Refining a nanobody against a HicB family antitoxin

The target is a type II toxin-antitoxin system HicB family antitoxin from an uncultured Megasphaera species.

Target sequence: MKYAMQYVYPALFAQKKEGGYAIEFPDFPWLHAKGKTWTTAFAAAEEALNRWLWHAEEEGKALPRPTNPAALTPAADAFISLIKADTWEYRKKHDTRTIDRMITLPKWLDTMGQERAINYSMLLQSTLMEMFHHNH

Starting nanobody sequence: QVQLQESGGGLVQAGGSLRLSCAASGSTSSIAYMGWYRQAPGKQRELVAAILSSGSALYANSVKGRFTISRDNAANTVYLQMNSLKPEDTAVYYCNVNIKVDEWDAPEYWGQGTQVTVSS

Backbone model:
Amino acid sequence: MKYAMQYVYPALFAQKKEGGYAIEFPDFPWLHAKGKTWTTAFAAAEEALNRWLWHAEEEGKALPRPTNPAALTPAADAFISLIKADTWEYRKKHDTRTIDRMITLPKWLDTMGQERAINYSMLLQSTLMEMFHHNH
Amino acid sequence: QVQLQESGGGLVQAGGSLRLSCAASGSTSSIAYMGWYRQAPGKQRELVAAILSSGSALYANSVKGRFTISRDNAANTVYLQMNSLKPEDTAVYYCNVNIKVDEWDAPEYWGQGTQVTVSS
């Protein structure tokens, strides 16, 4: 199954009596975030959503269809905001796992590459990232 | 496993009231979500109301001001008070619960449904 890797889900921001915000996701009831300000709360919600979606993608889980926030009314002292996740960008920052692959190339190209101190791993990674990013 | 027992449905005239109950039993140590959904014939199942783990409630716009969701945490029971019922509220009402098992998963459980019929 192919994942979009870019998602938007609604989140419920509830203002706490002691100040700050608690965040919950109708489509992911187990996800929680909090922050003392709008900025920190929003960032925490983004992190929680990206982290879970990355996990779900790795595990091959079916993703819920986003709840339409226009059809919902939160209770008093809460509001709905949309949270964007980008698991492509999240992986770039957080997935440090590597694998080894054996490659074969023409000897004359290898000679030229070594003379110029080409990092074949970095070249391959950059090329693959460019190829797949355009399919976002 | 978790078992959900719904009750409180029935036949009522327009403008009347009903109160639905859903009691959760079994492995209910960490309920993350309790909610009510409904499905009318030929339509998709839709959210009616939910209580999140914080106690915050969320309502479909079509039931706003008429329905009230509440929760008894000690009894692991969710209620839906339905006032000013309209014929368009006629549907099978389903209880839905998510039980958090870790930071990654909260499997959902569904009741068998209770019929609500609102006559004009």
């Amino acid at each position: 199954m192919k994942y979009a890797m870019q998602y938007v889900y609604p989140a419920l921001f509830a203002q706490k009596k002691e100040g700050g915000y608690a965040i919950e996701f109708p489509d992911f009831p187990w996800l929680h975030a909090k922050g003392k300000t709008w900025t920190t709360a929003f960032a925490a919600a983004e992190e929680a959503l990206n982290r879970w979606l990355w996990h779900a993608e790795e595990e091959g889980k079916a993703l819920p269809r986003p709840t339409n926030p226009a059809a919902l009314t939160p209770a008093a002292d809460a509001f709905i905001s949309l949270i964007k996740a980008d698991t492509w960008e999240y992986r770039k920052k957080h997935d440090t796992r590597t694998i080894d692959r054996m490659i074969t190339l023409p000897k004359w190209l290898d000679t030229m590459g070594q003379e110029r101190a080409i990092n074949y791993s970095m070249l391959l990674q950059s090329t693959l990232m460019e190829m797949f990013h355009h399919n976002h | 496993q978790v078992q959900l027992q719904e009750s409180g449905g029935g036949l009522v005239q327009a403008g009347g009231s009903l109160r639905l109950s859903c009691a959760a039993s079994g492995s209910t140590s960490s309920i993350a979500y309790m909610g009510w959904y409904r499905q009318a014939p030929g339509k998709q199942r839709e959210l009616v109301a939910a209580i999140l783990s914080s106690g915050s409630a969320l309502y479909a716009n079509s039931v706003k001001g008429r329905f009230t969701i509440s929760r008894d945490n000690a009894a692991n029971t969710v209620y839906l008070q339905m006032n000013s019922l309209k014929p368009e509220d006629t549907a099978v009402y389903y209880c839905n619960v998510n039980i958090k098992v870790d930071e990654w998963d909260a499997p959902e459980y569904w009741g068998q449904g209770t019929q609500v019929t609102v006559s004009s």

All structures and binding changes described here are computed predictions, not measurements.

The first variant makes the CDR2 substitutions S56T and L58P, and predicted binding is far weaker than for the starting nanobody, which serves as the reference. Binder Ser56 only grazes target Leu12 and Ala14, while binder Leu58 rests against target Pro26 and Pro74. The variant cannot be placed reliably on the target. Proline may be responsible, since it restricts the backbone between binder Ala57 and Tyr59, which both hydrogen-bond to the target's main chain.

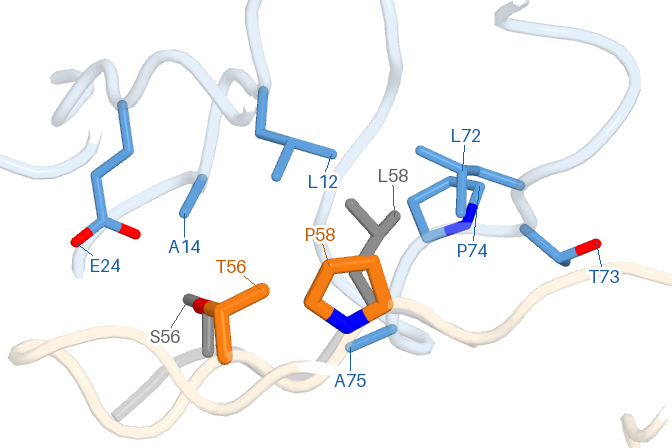
L58P and S56T near target Leu12, Ala14 and Pro74, with old side chains in gray, new ones in orange and target residues in blue. Here and below, any dashes link polar atoms that lie close in one sampled model; the text goes by what most predictions agree on, which may be fewer bonds.

Pairing L58P with E103D in CDR3 also brings a large predicted loss. Binder Glu103 forms a salt bridge with target Arg51, and aspartate keeps the charge with less reach. No dependable complex emerges to show whether the bridge survives, but suspicion falls on the proline shared with the previous variant.

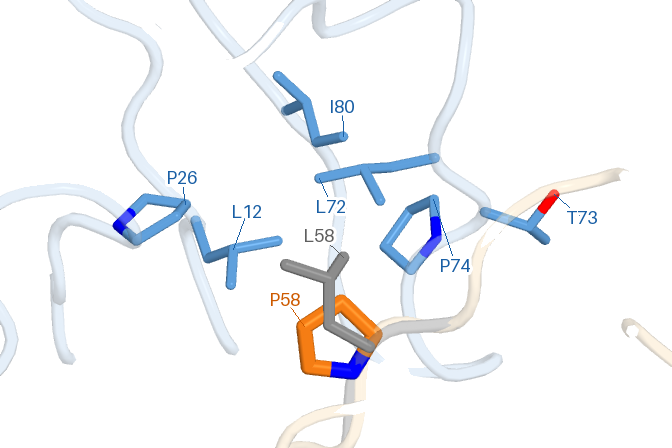
L58P among target Leu12, Pro26, Pro74 and Ile80.

With L52Y and S54K in CDR2, predicted affinity is about the same. Binder Leu52 touches target Glu24, and tyrosine extends to target Leu12 and Pro29 as well. However, binder Lys54 cannot reproduce the serine's hydrogen bonds to target Glu24, and binder Ser53 loses its own. Added packing may offset the lost polar contacts.

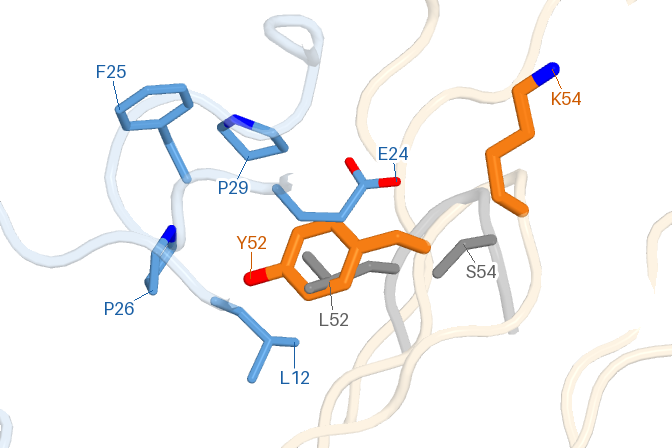
L52Y and S54K beside target Leu12, Glu24 and Pro29.

S56T with Y59W leaves predicted binding essentially unchanged. Binder Thr56 settles against target Leu12, while binder Trp59 keeps the backbone hydrogen bond to target Thr73 and adds contact with Pro74 and Ala75 beside it. Covering more surface does not automatically improve a design, and neither substitution is kept.

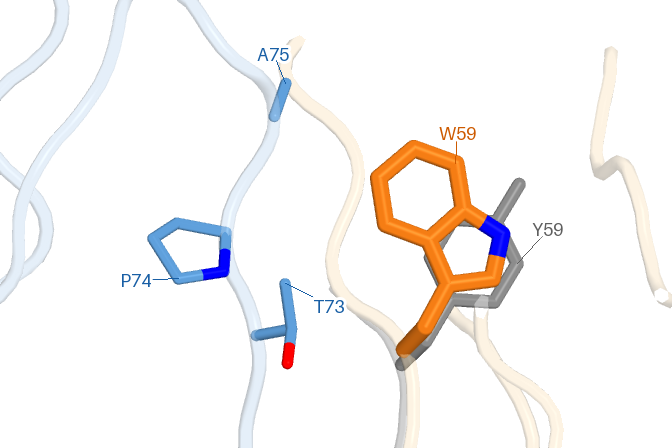
Y59W alongside target Thr73, Pro74 and Ala75.

The CDR3 pair E103Q and A106V lowers predicted affinity. Neutral glutamine gives up the salt bridge to target Arg51, while valine meets target Trp30 as alanine did. Other contacts shift too: binder Lys100 leaves target Trp30, binder Asp105 loses its salt bridge to target Lys61, and binder Trp104 trades a hydrogen bond with target Trp52 for one with Lys61. Either the missing charge or the branched valine could be unsettling the loop.

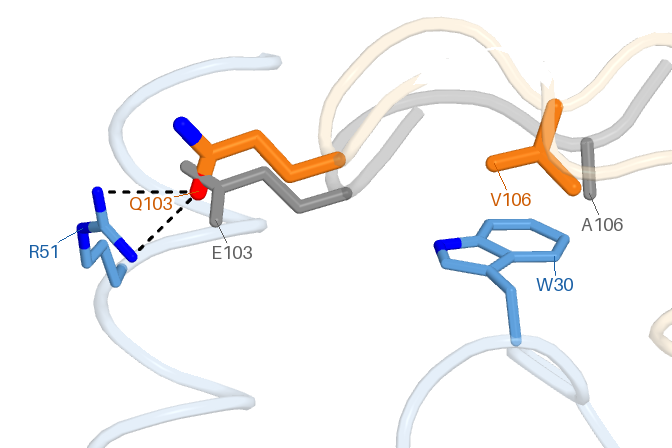
E103Q and A106V with target Arg51 and Trp30.

L58F and Y59P together make predicted binding much weaker. In the reference, binder Leu58 lies against target Pro26 and Pro74, and binder Tyr59 pairs its backbone with target Thr73. The variant's binding mode is uncertain, but proline lacks an amide hydrogen and plausibly disrupts that pairing, masking whatever phenylalanine does.

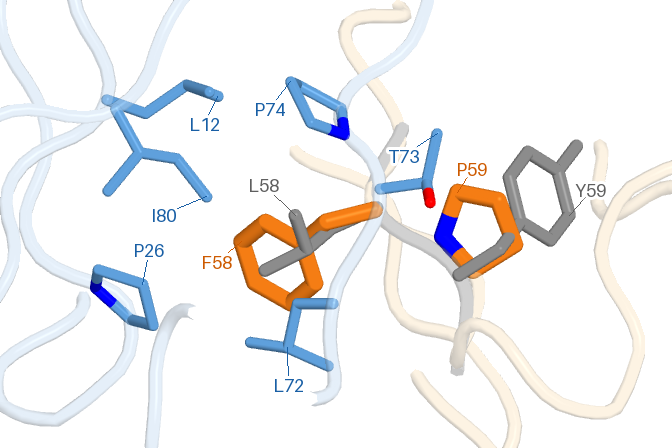
L58F and Y59P laid onto the reference's pose, near target Pro26, Thr73 and Pro74.

Combining Y33E in CDR1 with A57F in CDR2 produces no clear predicted change. Glutamate touches target Pro29, as tyrosine did. Binder residue 57 switches its backbone hydrogen bond from target Ala75 to Thr73, which binder Tyr59 releases, and binder Ser56 now bonds to target Ala75. The pairing appears to slide into a comparable arrangement.

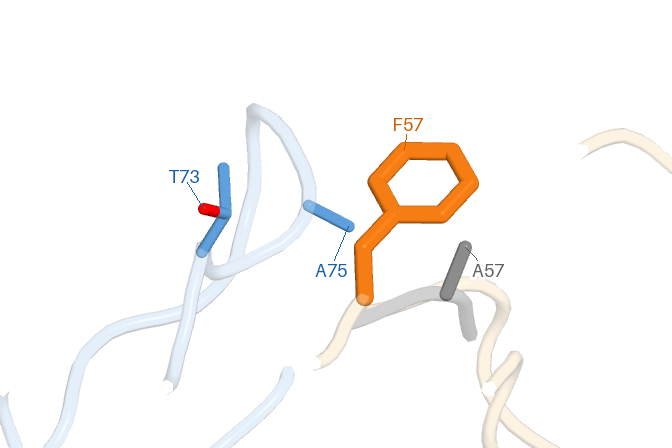
A57F next to target Thr73 and Ala75.

For L52S with A106L, the predicted loss is large. Serine removes most of the side chain that meets target Glu24, and leucine adds bulk where a small alanine faces target Trp30. Lost packing and crowding are both possible, but there is no trustworthy model of the complex to distinguish them.

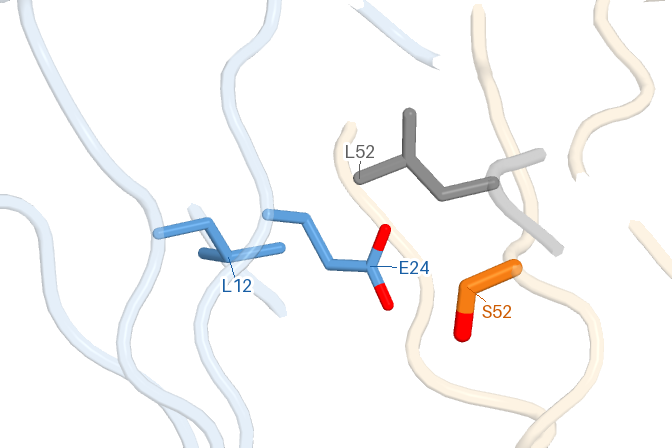
L52S near target Leu12 and Glu24.

A57Y and W104H give weaker predicted binding. Binder Ala57 engages target Ala75 through its backbone, whereas binder Trp104 in CDR3 spreads over Arg51, Trp52 and His55 on a target helix. The new contacts cannot be assigned with confidence. Since position 57 accepted an aromatic ring earlier, the smaller, more polar histidine is the likelier cause.

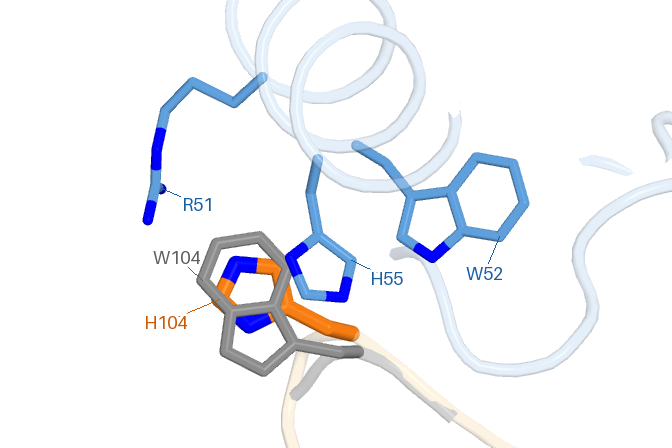
W104H facing target Arg51, Trp52 and His55.

Predicted affinity falls steeply with S56P and L58R. Proline constrains CDR2 near target Leu12 and Ala14, and arginine brings a charge to the nonpolar patch around target Pro26 and Pro74. Either could be damaging, and the variant finds no convincing position on the target.

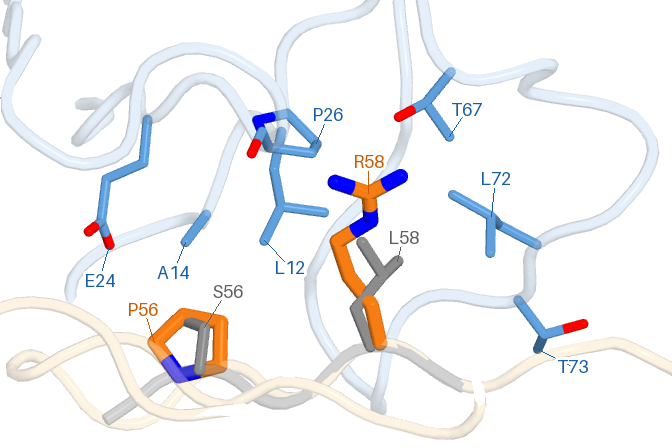
L58R and S56P laid onto the reference's pose, near target Leu12, Ala14 and Pro26.

Y59L alone makes little difference to predicted binding. Leucine preserves the main-chain hydrogen bond to target Thr73. Elsewhere, binder Leu47 gains contact with target Leu72, and binder Ser53 loses a backbone hydrogen bond to target Glu24. Together with the tryptophan and proline variants, this suggests that position 59 contributes mainly through its backbone.

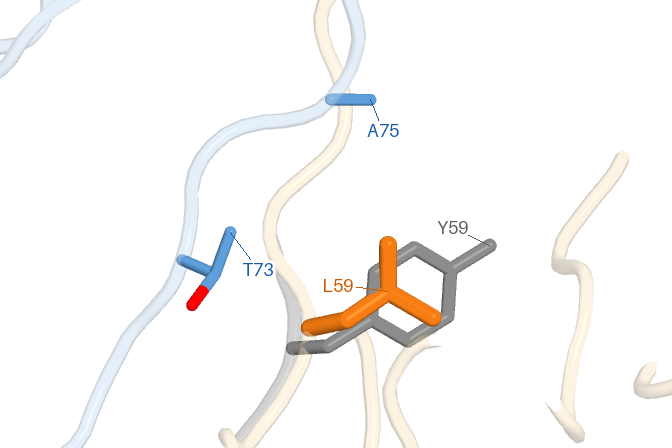
Y59L beside target Thr73 and Ala75.

Y33N plus A106T results in a predicted loss. The new side chains still meet target Pro29 and Trp30, respectively. Binder Ser53 and Ser54 lose hydrogen bonding to target Glu24, while binder Leu47 and Leu58 gain nonpolar contacts, so the contacts give no clear explanation. Every replacement of binder Ala106 has accompanied a predicted loss, though always with another substitution.

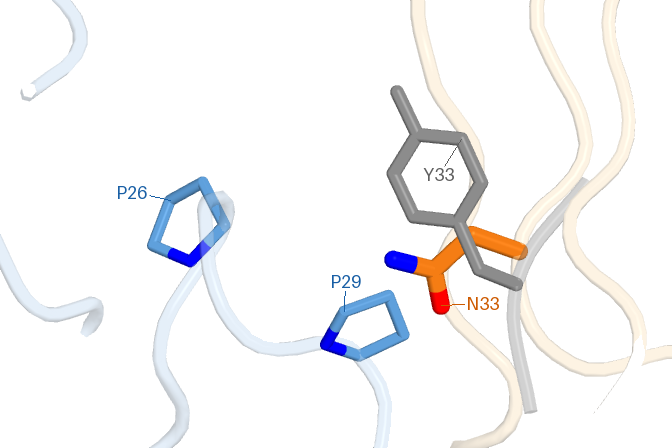
Y33N near target Pro26 and Pro29.

L52F alone raises predicted affinity, and this variant becomes the reference. Where leucine met only target Glu24, phenylalanine also reaches target Leu12, Phe25 and Pro26. The broad ring probably suits this largely nonpolar surface. The predicted gain comes even though the same hydrogen bonds to target Glu24 disappear as in the previous variant, which suggests that they are dispensable.

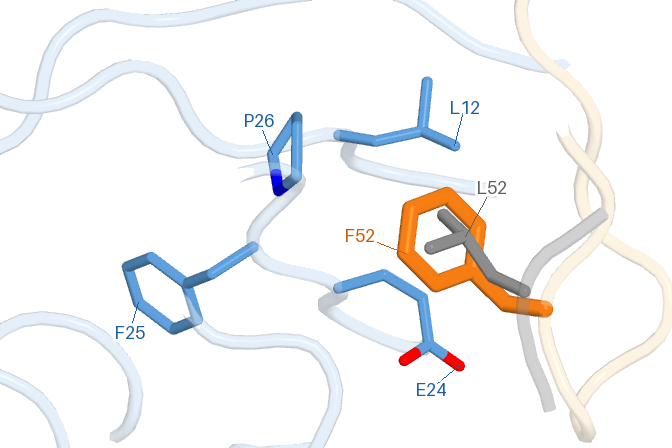
L52F with target Leu12, Glu24, Phe25 and Pro26.

Adding A32V in CDR1 and L58F in CDR2 yields a predicted gain, and both join the reference. Binder Ala32 only skims target Pro29 and Trp30, whereas valine sits against Pro29. Binder Leu58 touches target Leu12, Pro26, Pro74 and Ile80 in the outgoing reference, while phenylalanine contacts Pro26 and Leu72. Binder Tyr59 gains contact with target Ala75, and binder Phe52 and Asn61 give up some of theirs. A better nonpolar fit at either site could be responsible, and the earlier result for L58F with Y59P now points more firmly to the proline.

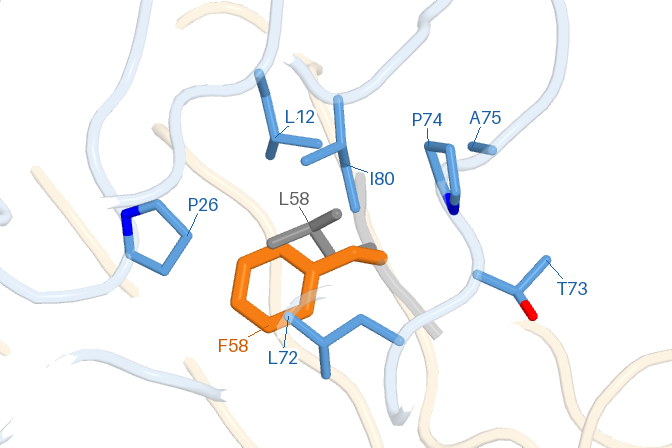
L58F among target Leu12, Pro26, Leu72, Pro74 and Ile80.

Against this reference, F52W and Y59I weaken predicted binding. Tryptophan stays on target Glu24 but exchanges target Phe25 for Pro26. Isoleucine retains the backbone bond to target Thr73 but loses tyrosine's contact with target Ala75, and binder Asn61 no longer rests against target Ala71. The larger ring may fit less well, or the branched isoleucine may disturb its neighbors.

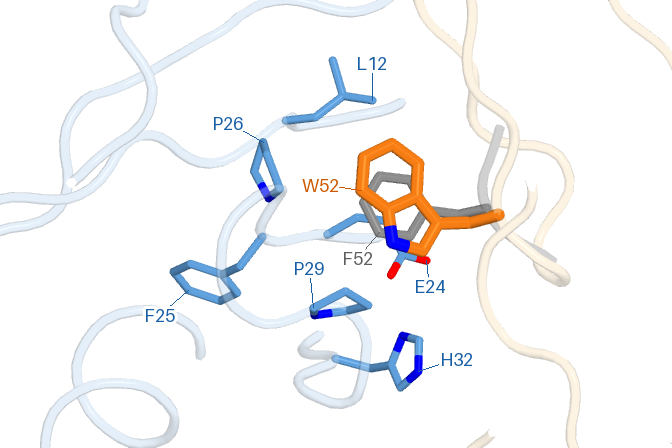
F52W near target Glu24, Phe25 and Pro26.

Predicted affinity is lower with S54K and S56Y. Binder Ser54 hydrogen-bonds to target Glu24, but lysine finds no lasting partner despite its complementary charge. Tyrosine at 56 reaches target Ala14 and Ala22, where serine made only glancing contact with the target. As in the earlier S54K variant, the lost hydrogen bond may count against any added packing, although the tyrosine could itself be unfavorable.

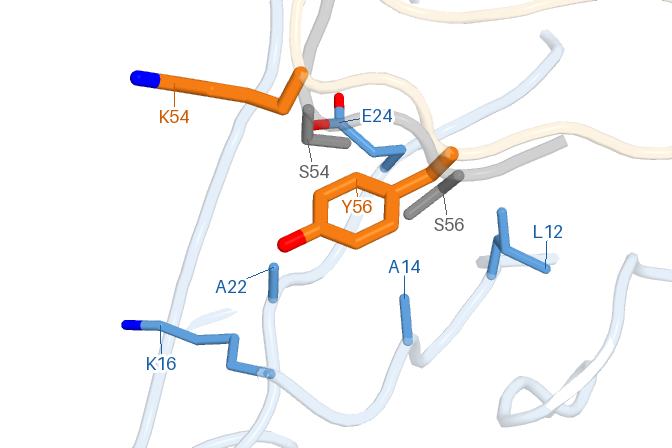
S56Y and S54K beside target Ala14, Ala22 and Glu24.

Y33L with S56T strengthens predicted binding, and both are carried forward. Leucine maintains tyrosine's contact with target Pro29, while threonine, with its extra methyl group, engages target Leu12. Threonine made that contact alongside Y59W without a predicted gain, so the benefit may come from the leucine or depend on the substitutions adopted since.

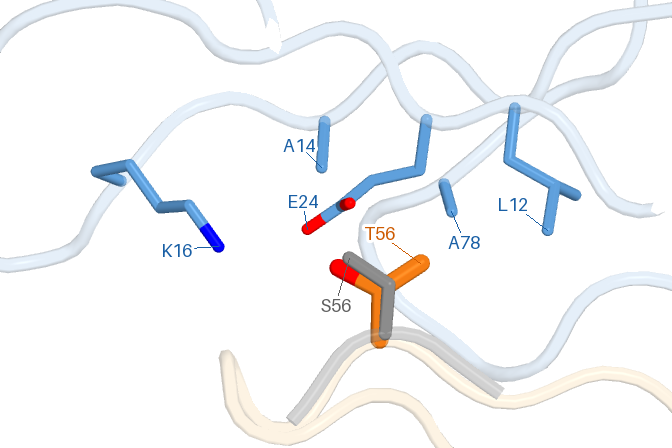
S56T near target Leu12, Ala14 and Glu24.

This variant is the best design overall. It carries A32V, Y33L, L52F, S56T and L58F, its interface is modelled with confidence, and its predicted binding is far stronger than that of the starting nanobody.

Final sequence: QVQLQESGGGLVQAGGSLRLSCAASGSTSSIVLMGWYRQAPGKQRELVAAIFSSGTAFYANSVKGRFTISRDNAANTVYLQMNSLKPEDTAVYYCNVNIKVDEWDAPEYWGQGTQVTVSS

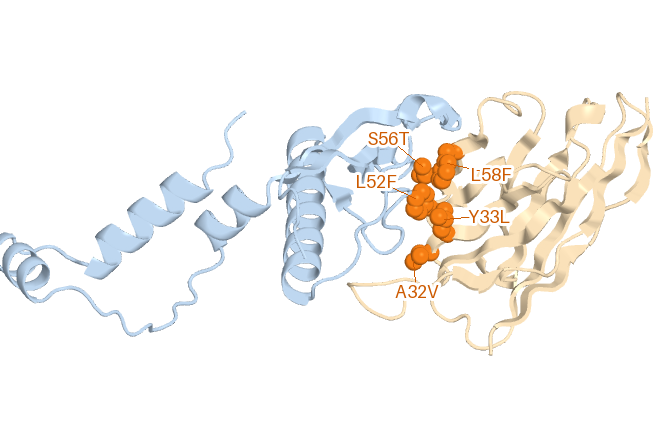
The whole final complex, with the target in pale blue, the binder in pale orange and the side chains that differ from the start as orange spheres.

The predictions favor a binder that covers the target's nonpolar patches while preserving a backbone pairing. Phenylalanines at binder positions 52 and 58 suit the surface around target Leu12, Phe25, Pro26 and Leu72. Valine at 32 and leucine at 33 meet target Pro29, and threonine at 56 meets target Leu12. Of these substitutions, only L52F shows a predicted gain in isolation. Binder positions 57 and 59 accept varied side chains but appear to need backbones free to hydrogen-bond with the target's Thr73 to Ala75 segment, supported by the binder's framework residues Asn61 and Lys64.

The predictions also favor keeping serine at binder position 54 for target Glu24, glutamate at 103 for target Arg51, tryptophan at 104 against the target helix, and a small alanine at 106 beside target Trp30. They argue most strongly against proline at 56, 58 or 59. Arginine at 58, lysine at 54, and serine or tryptophan at 52 also look best avoided, though each of these cautions rests on variants with paired substitutions.